# Nanobody substitutions against a Chryseobacterium sorting-domain protein

The target was a secretion system C-terminal sorting domain-containing protein from Chryseobacterium.

Target sequence: MNTVNQTDILIYPNPVKSILNVKNVSKKAKYTIYSAAGQVISSGVILNNKIDVSRLINGLYVIDIDDVQGTAQRKFIKE

Starting nanobody, numbered sequentially rather than by an antibody scheme: QVQLVESGGGLVQAGGSLRLSCAASGRTDSIARMGWFRQAPGKERESVAAISIVIGRAHYADSVKGRFTISRDNSKNTVYLQMNSLKPEDTAVYYCAARRRFNYKPAGYYDYWGQGTQVTVSS

Here is the predicted structure of the unmutated complex.
């Protein structure tokens, strides 16, 4: 069993219109957003616990979050 | 359904180097992150280093930064821990661990663990 004292990495809202909020990440966290087909759409550093997704077309996406303490993969809907 | 096998441990003099290997087999295409942990007698298991399989970014505990390097081969099925400037305090059993994609457990949770390899650093 892991002995890590971590809370879950969370994203909200889902569905999202413009701004995807990311909770429980450090200042060093990075993201990569993939289309439903697995194509890399965007990537970057998570600034102020927010990712601007306003330019994504509507649809289903996967976000991969990499951080010092761990990683998470989450599905979200853009609308 | 992922097996992890560590190798490369042993006895080394302080100031020396060792390279640990962790070979992953099974359903390795579902792995998001691999890491190295260590546990010394009477102490809690601690994270040493980790690498994102997707973006290749490495992370290190402060106690090993600048001395240890985690890397992976081109197949992404084997990760390495290059341990330089070893100190007696690095003596521990070293474990390889792997985290599957879409694991909703806390971000630092690992699903698969190797059996461990002993590293002993003599003064």

All structures and statements about binding below came from computational prediction, and none was measured.

## Candidate 1: A107L + Y109G

The CDR3 substitutions A107L + Y109G were predicted to be strongly deleterious. In the starting design, which served as the first baseline, binder A107 sat against target I9 and G70 and formed a main-chain hydrogen bond with target T71. Binder Y109 rested on target N2. The candidate could not be placed reliably on the target. Leucine may have crowded a close backbone approach, or glycine may have removed useful contact and loosened the loop. The two effects could not be separated, and neither substitution was kept.

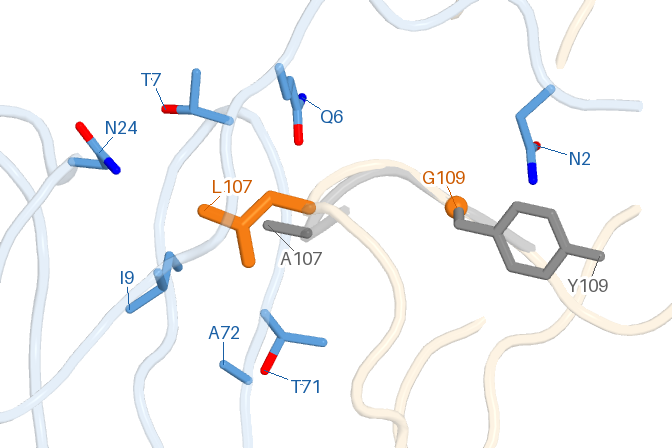
A107L + Y109G laid onto the baseline pose near target N2, I9 and T71, with old side chains in gray, new ones in orange and target residues in blue. Each close-up shows one of several predicted models, with close polar atoms joined by dashes; some don't hold up in repeat predictions, and the text doesn't count them.

## Candidate 2: R33S + Y110F

R33S in CDR1, combined with Y110F in CDR3, came out far behind in the prediction. Binder R33 had formed a salt bridge with target D66, hydrogen-bonded to the backbone of D67 and G70, and lain against G70 and T71. Binder Y110 had hydrogen-bonded to target N2 through its main chain, which phenylalanine could in principle also do. No dependable binding mode emerged. Losing arginine's charge and reach was the likelier cause, although the pair did not isolate it.

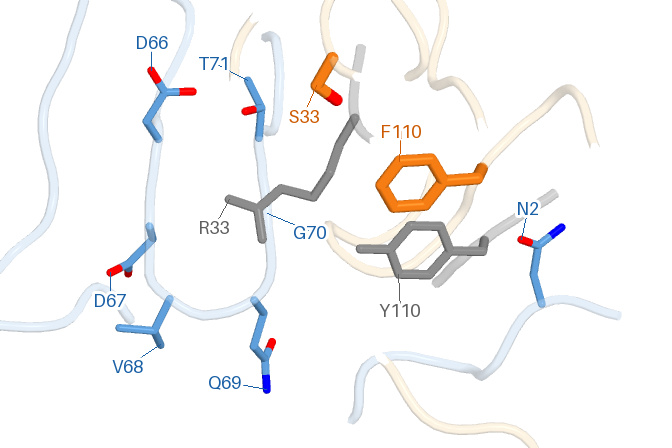
R33S + Y110F, shown with target N2 and the stretch from D66 to T71.

## Candidate 3: R99H

On its own, R99H in CDR3 was predicted to be highly deleterious and left the complex without a credible pose. The binder's arginine had donated a hydrogen bond to the backbone of target T71. Histidine is shorter, less flexible and mostly uncharged, so it probably could not reach the same acceptor.

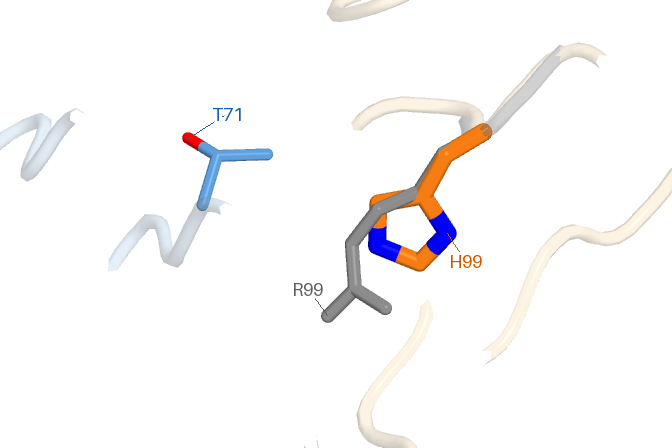
R99H laid onto the baseline pose beside target T71.

## Candidate 4: H59N

The prediction put the CDR2 substitution H59N far behind the baseline. Binder H59 had hydrogen-bonded to target D66 and the backbone of D67 while touching D67 and V68. With asparagine, the binder's placement became uncertain. An amide can form hydrogen bonds too, so the result suggested that the ring's shape and contact surface mattered alongside its polarity.

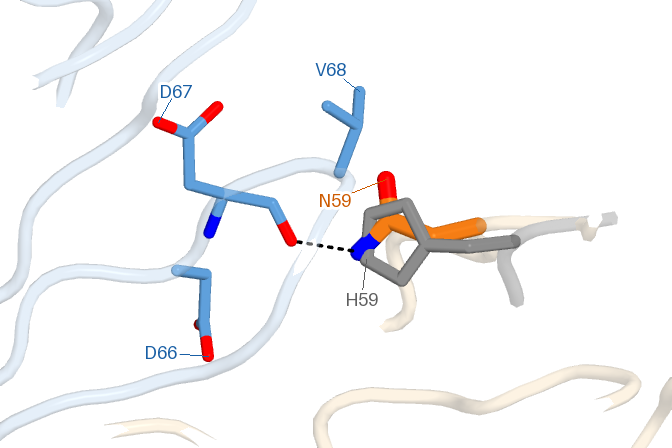
H59N, shown with target D66, D67 and V68.

## Candidate 5: R101Y

A large deleterious effect was predicted for R101Y in CDR3. Binder R101 had only grazed target V62 and Q73, yet the tyrosine variant gave no reliable complex. Those sparse contacts did not explain the result. Positive charge near the target's acidic strand residues, or an influence on loop shape, may have been involved. The starting design remained the baseline.

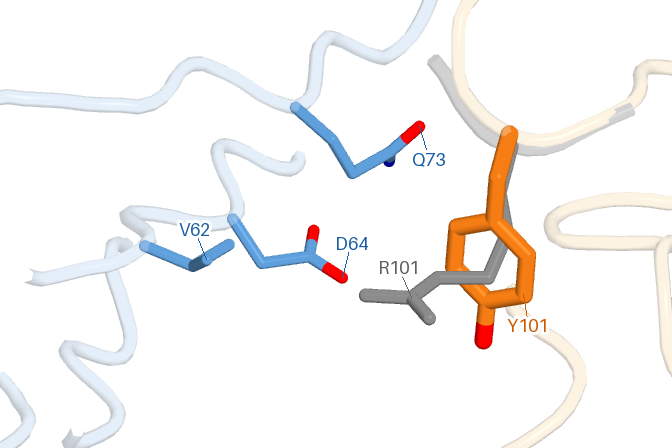
R101Y laid onto the baseline pose near target V62, D64 and Q73.

## Candidate 6: N103S

N103S in CDR3 was predicted to be beneficial. Both asparagine and the smaller serine made only marginal contact with target R74, so the site itself offered no explanation. Elsewhere, binder W113 came to rest on target N2, while binder Y104 lost its contact with target R74 and binder G108 lost its main-chain hydrogen bond to target Q6. Serine may have let the loop settle differently. This candidate became the baseline.

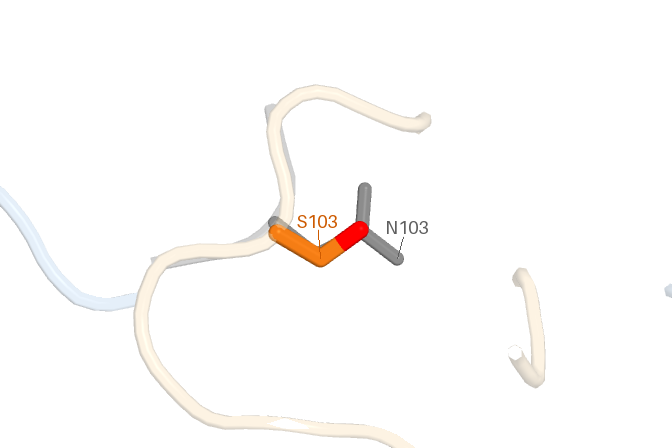
N103S, with no target residue close enough to be drawn.

## Candidate 7: R57K + H59V

Together, R57K + H59V in CDR2 fell far behind in the prediction. Binder R57 had formed a salt bridge with target D66 and hydrogen bonds to the backbone of K28 and D66, despite lying against the like-charged K30. Binder H59 had engaged target D66, D67 and V68. No trustworthy pose was obtained. Lysine keeps the charge but lacks arginine's broad hydrogen-bonding head, and valine has no polar group. Because H59 had already proved sensitive, the cost of R57K alone remained unknown.

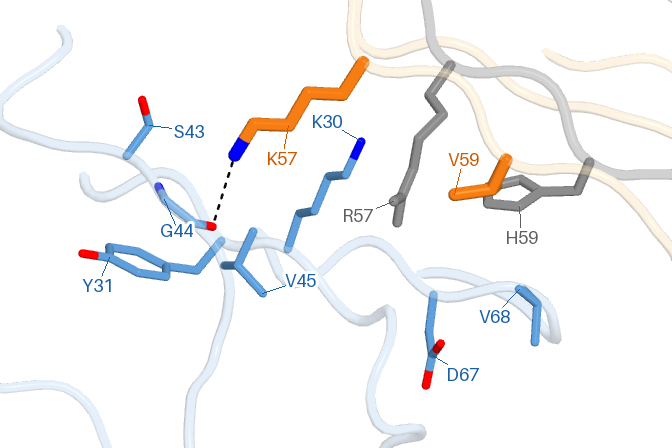
R57K + H59V, shown with target residues including K30, D67 and V68.

## Candidate 8: F102M + P106R

The CDR3 pair F102M + P106R was predicted to be strongly deleterious. Binder F102 had lain against target V62 and Q73. Methionine preserved the main-chain hydrogen bond to Q73, but its side chain met target K75 instead. At binder position 106, proline's contact with target Q6 gave way to an arginine contact with D8. Binder K65 also moved away from the like-charged target K28, which evidently did not compensate. Lost hydrophobic contact with V62 or lost proline rigidity could each have contributed, and the pair was discarded.

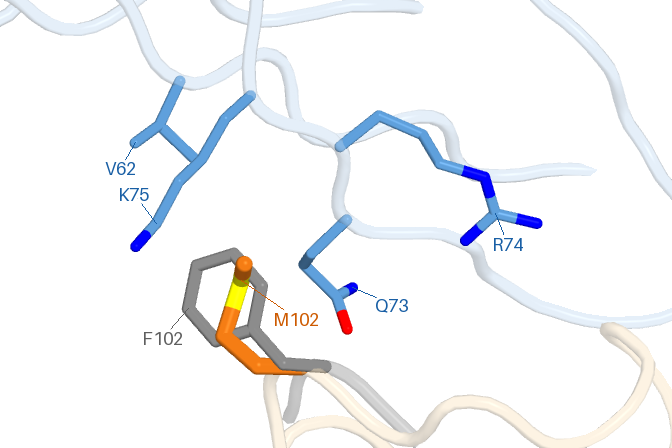
F102M, shown with target V62, Q73, R74 and K75.

## Candidate 9: A107S

A107S in CDR3 was predicted to be neutral. Like alanine, the binder's serine fitted against target I9 and G70 and kept the main-chain pairing with T71. It added contact with T71 but lost a hydrogen bond from its backbone to target D8. The small side chain appeared to be tolerated, with no evident partner for its hydroxyl. The baseline still carried N103S alone.

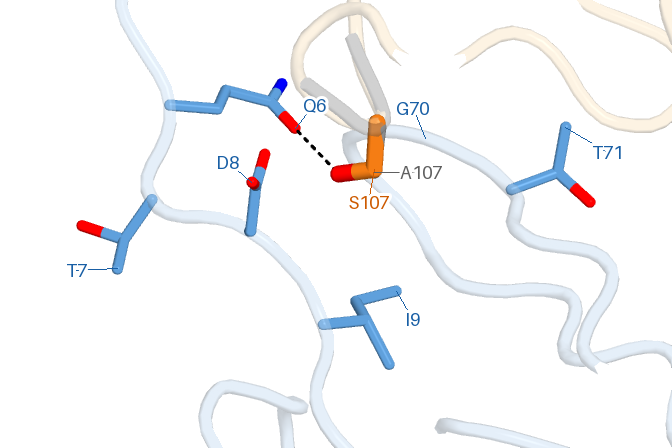
A107S, shown with target D8, I9, G70, T71 and neighboring residues.

## Candidate 10: I55L + Y104F

I55L in CDR2 with Y104F in CDR3 came out far ahead in the prediction. Binder I55 had touched target D66, whereas leucine lay against target K30, whose long aliphatic stem can suit a nonpolar neighbor. Neither tyrosine nor phenylalanine at binder position 104 held a consistent target contact.

The binder also shifted on the target. Its A32 and V54 both met the aromatic side chain of target Y34. Binder R33 gained a salt bridge with target D64 while giving up its hydrogen bonds to the D67 and G70 backbone and its contact with G70. The predicted gain plausibly arose from this new arrangement, but could not be assigned to either substitution. Both were carried into the new baseline.

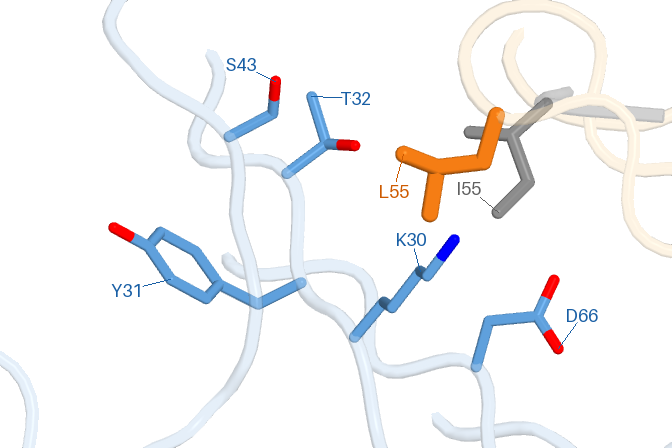
I55L, shown with target residues including K30, T32 and D66.

## Candidate 11: R33L

R33L in CDR1 was predicted to be severely deleterious. In the shifted pose, binder R33 had formed salt bridges with target D64 and D66 and touched T71. Leucine offered nonpolar bulk but nothing to pair with the carboxylates, and no convincing complex formed in the model. This single substitution supported a need for positive charge here, consistent with the earlier candidate containing R33S.

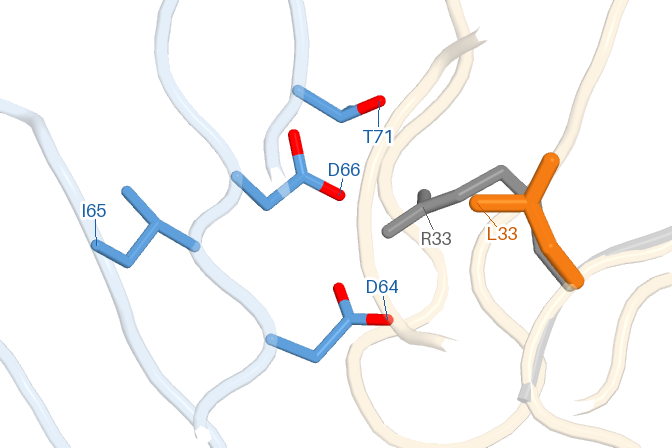
R33L laid onto the baseline pose near target D64, D66 and T71.

## Candidate 12: V54R + R101T

The prediction placed V54R in CDR2 plus R101T in CDR3 far behind the baseline. Binder V54 had sat against target Y34. Binder R101, now well within the interface, had touched target Y34 and G38, hydrogen-bonded to the G38 backbone and used its own main chain to bond with Q73. In the candidate, R54 only brushed target Y34 and V40, and T101 scarcely reached Q73.

The pose moved, and binder F104 met target K75. However, binder F102 and S103 lost their interactions with K75, and binder R99 lost its close contact with target Q73. Both substitutions withdrew contact from Y34, a plausible reason for the decline, though their shares were unresolved.

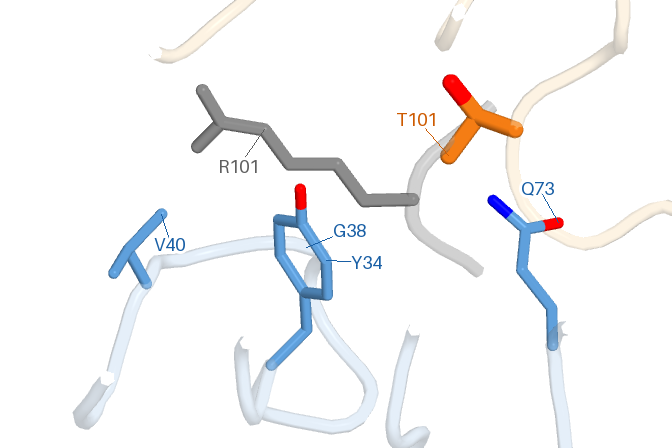
R101T, shown with target Y34, G38, V40 and Q73.

## Candidate 13: R57P + R101I

R57P in CDR2 with R101I in CDR3 was predicted to be highly deleterious, and the binder's position could not be established. Binder R57 had touched target D66 and hydrogen-bonded to the backbone of K28 and D66, while binder R101 had engaged target Y34, G38 and Q73. Neither replacement side chain can donate a hydrogen bond, and proline may also have distorted CDR2. Either change could have been responsible.

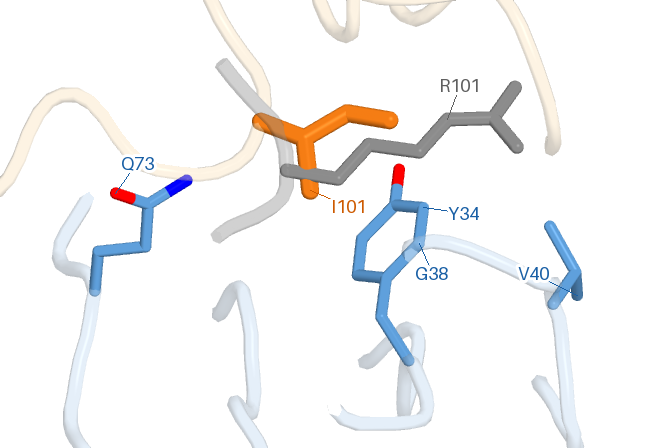
R101I, shown with target Y34, G38, V40 and Q73.

## Candidate 14: F102V

The predicted effect of F102V in CDR3 was neutral. Binder F102 had covered target A36, L60, V62 and K75. Valine retained A36 and V62, and binder V54 picked up a contact with target T32. A smaller hydrophobic residue therefore seemed sufficient for the core of this patch. With no advantage predicted, the baseline kept phenylalanine.

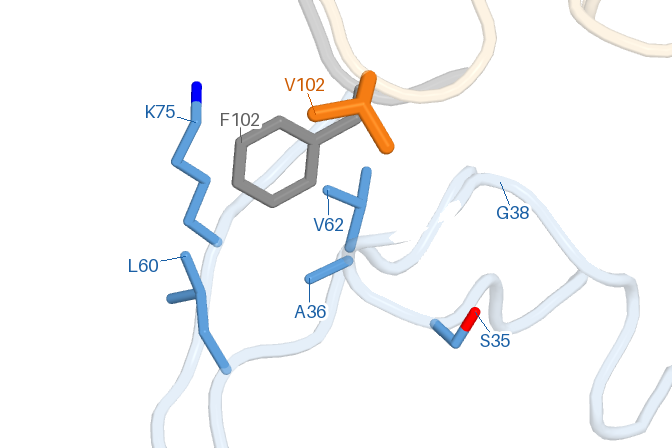
F102V, shown with target residues including A36, L60, V62 and K75.

## Candidate 15: A107S

On the baseline that now included I55L + Y104F, A107S in CDR3 came out ahead in the prediction. Binder A107 had been only loosely in touch with target N5 and R74. Serine hydrogen-bonded to N5 through both its main chain and its side chain, and also bonded to the backbone of target Q73. Elsewhere, binder R57 regained its salt bridge with target D66, while binder R101 lost its main-chain bond to Q73.

The same substitution had been neutral in the earlier pose. The shift had apparently brought polar partners within reach of the hydroxyl, showing how a substitution's value can depend on the rest of the design. S107 joined the baseline.

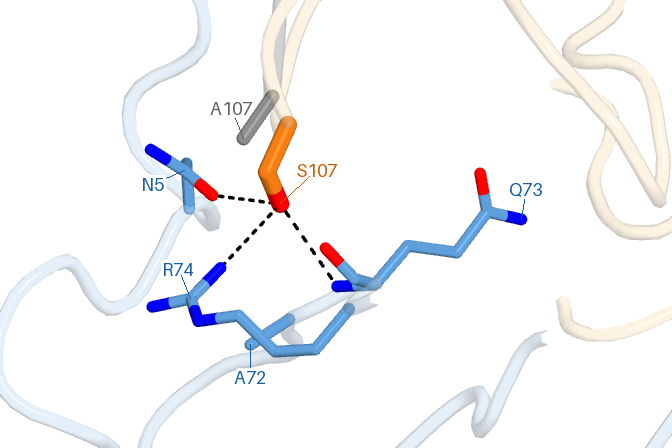
A107S, shown with target N5, A72, Q73 and R74.

## Candidate 16: F102L + S107W

A large deleterious effect was predicted for F102L + S107W in CDR3. The binder's leucine kept contact with target V62 and added G38, but lost A36, L60 and K75. Tryptophan lay against target T71 and made none of serine's hydrogen bonds to N5 and Q73. Binder L55 gained contact with target D66, and binder F104 with V62 and K75, while binder S47 separated from target N2 and binder V54 from Y34. Since valine had been tolerated at position 102, the bulky tryptophan was the likelier cause, although it was not tested alone. Neither substitution was kept.

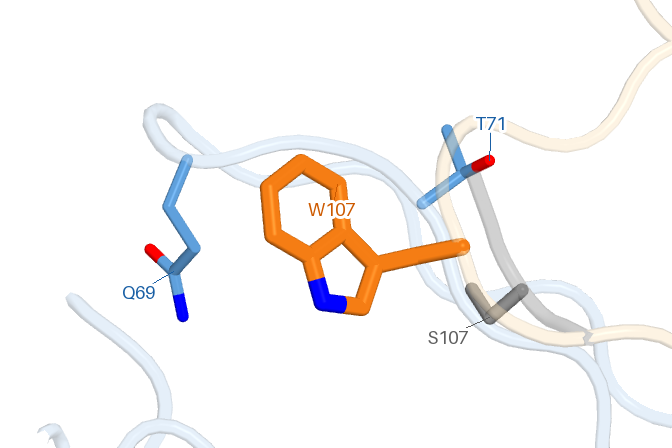
S107W near target Q69 and T71, with the baseline binder laid onto the candidate's pose.

## Final design

The best design overall was candidate 15, which carried I55L + N103S + Y104F + A107S. It came out far ahead of the starting nanobody in the prediction, and its interface was modelled with confidence.

Final sequence: QVQLVESGGGLVQAGGSLRLSCAASGRTDSIARMGWFRQAPGKERESVAAISIVLGRAHYADSVKGRFTISRDNSKNTVYLQMNSLKPEDTAVYYCAARRRFSFKPSGYYDYWGQGTQVTVSS

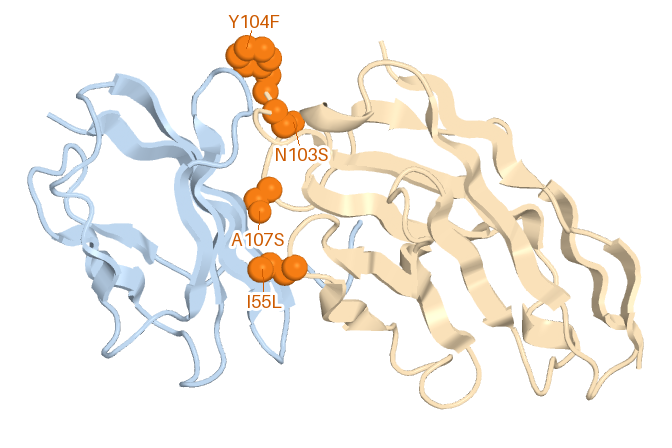
The final complex, with the target in pale blue, the binder in pale orange and side chains that differ from the start as orange spheres.

## What the predictions favored for this target

The predictions favored charged and hydrogen-bonding side chains around target D64 and D66. Binder R33 paired with both acids, and R57 and H59 converged on D66, with the histidine also touching target V4, V68, G70 and T71. Arginine was also preferred at binder positions 99 and 101, which reached target Q73 and the Y34 and G38 region, respectively. Single substitutions supported R33, H59, R99 and R101, whereas R57 was only changed in pairs.

Nonpolar contacts flanked this network. Binder A32 and V54 met target Y34, and L55 met K30. Position 102 accepted phenylalanine or valine against target A36 and V62. F104 accompanied L55 in the large predicted gain but had no steady contact of its own.

Small polar residues suited binder positions 103 and 107. In the final pose, S103 bonded to target K75 through its main chain, and S107 linked target N5 and Q73. The predictions argued against replacing the interface arginines or H59 and, less directly, against bulky side chains at binder positions 54 and 107.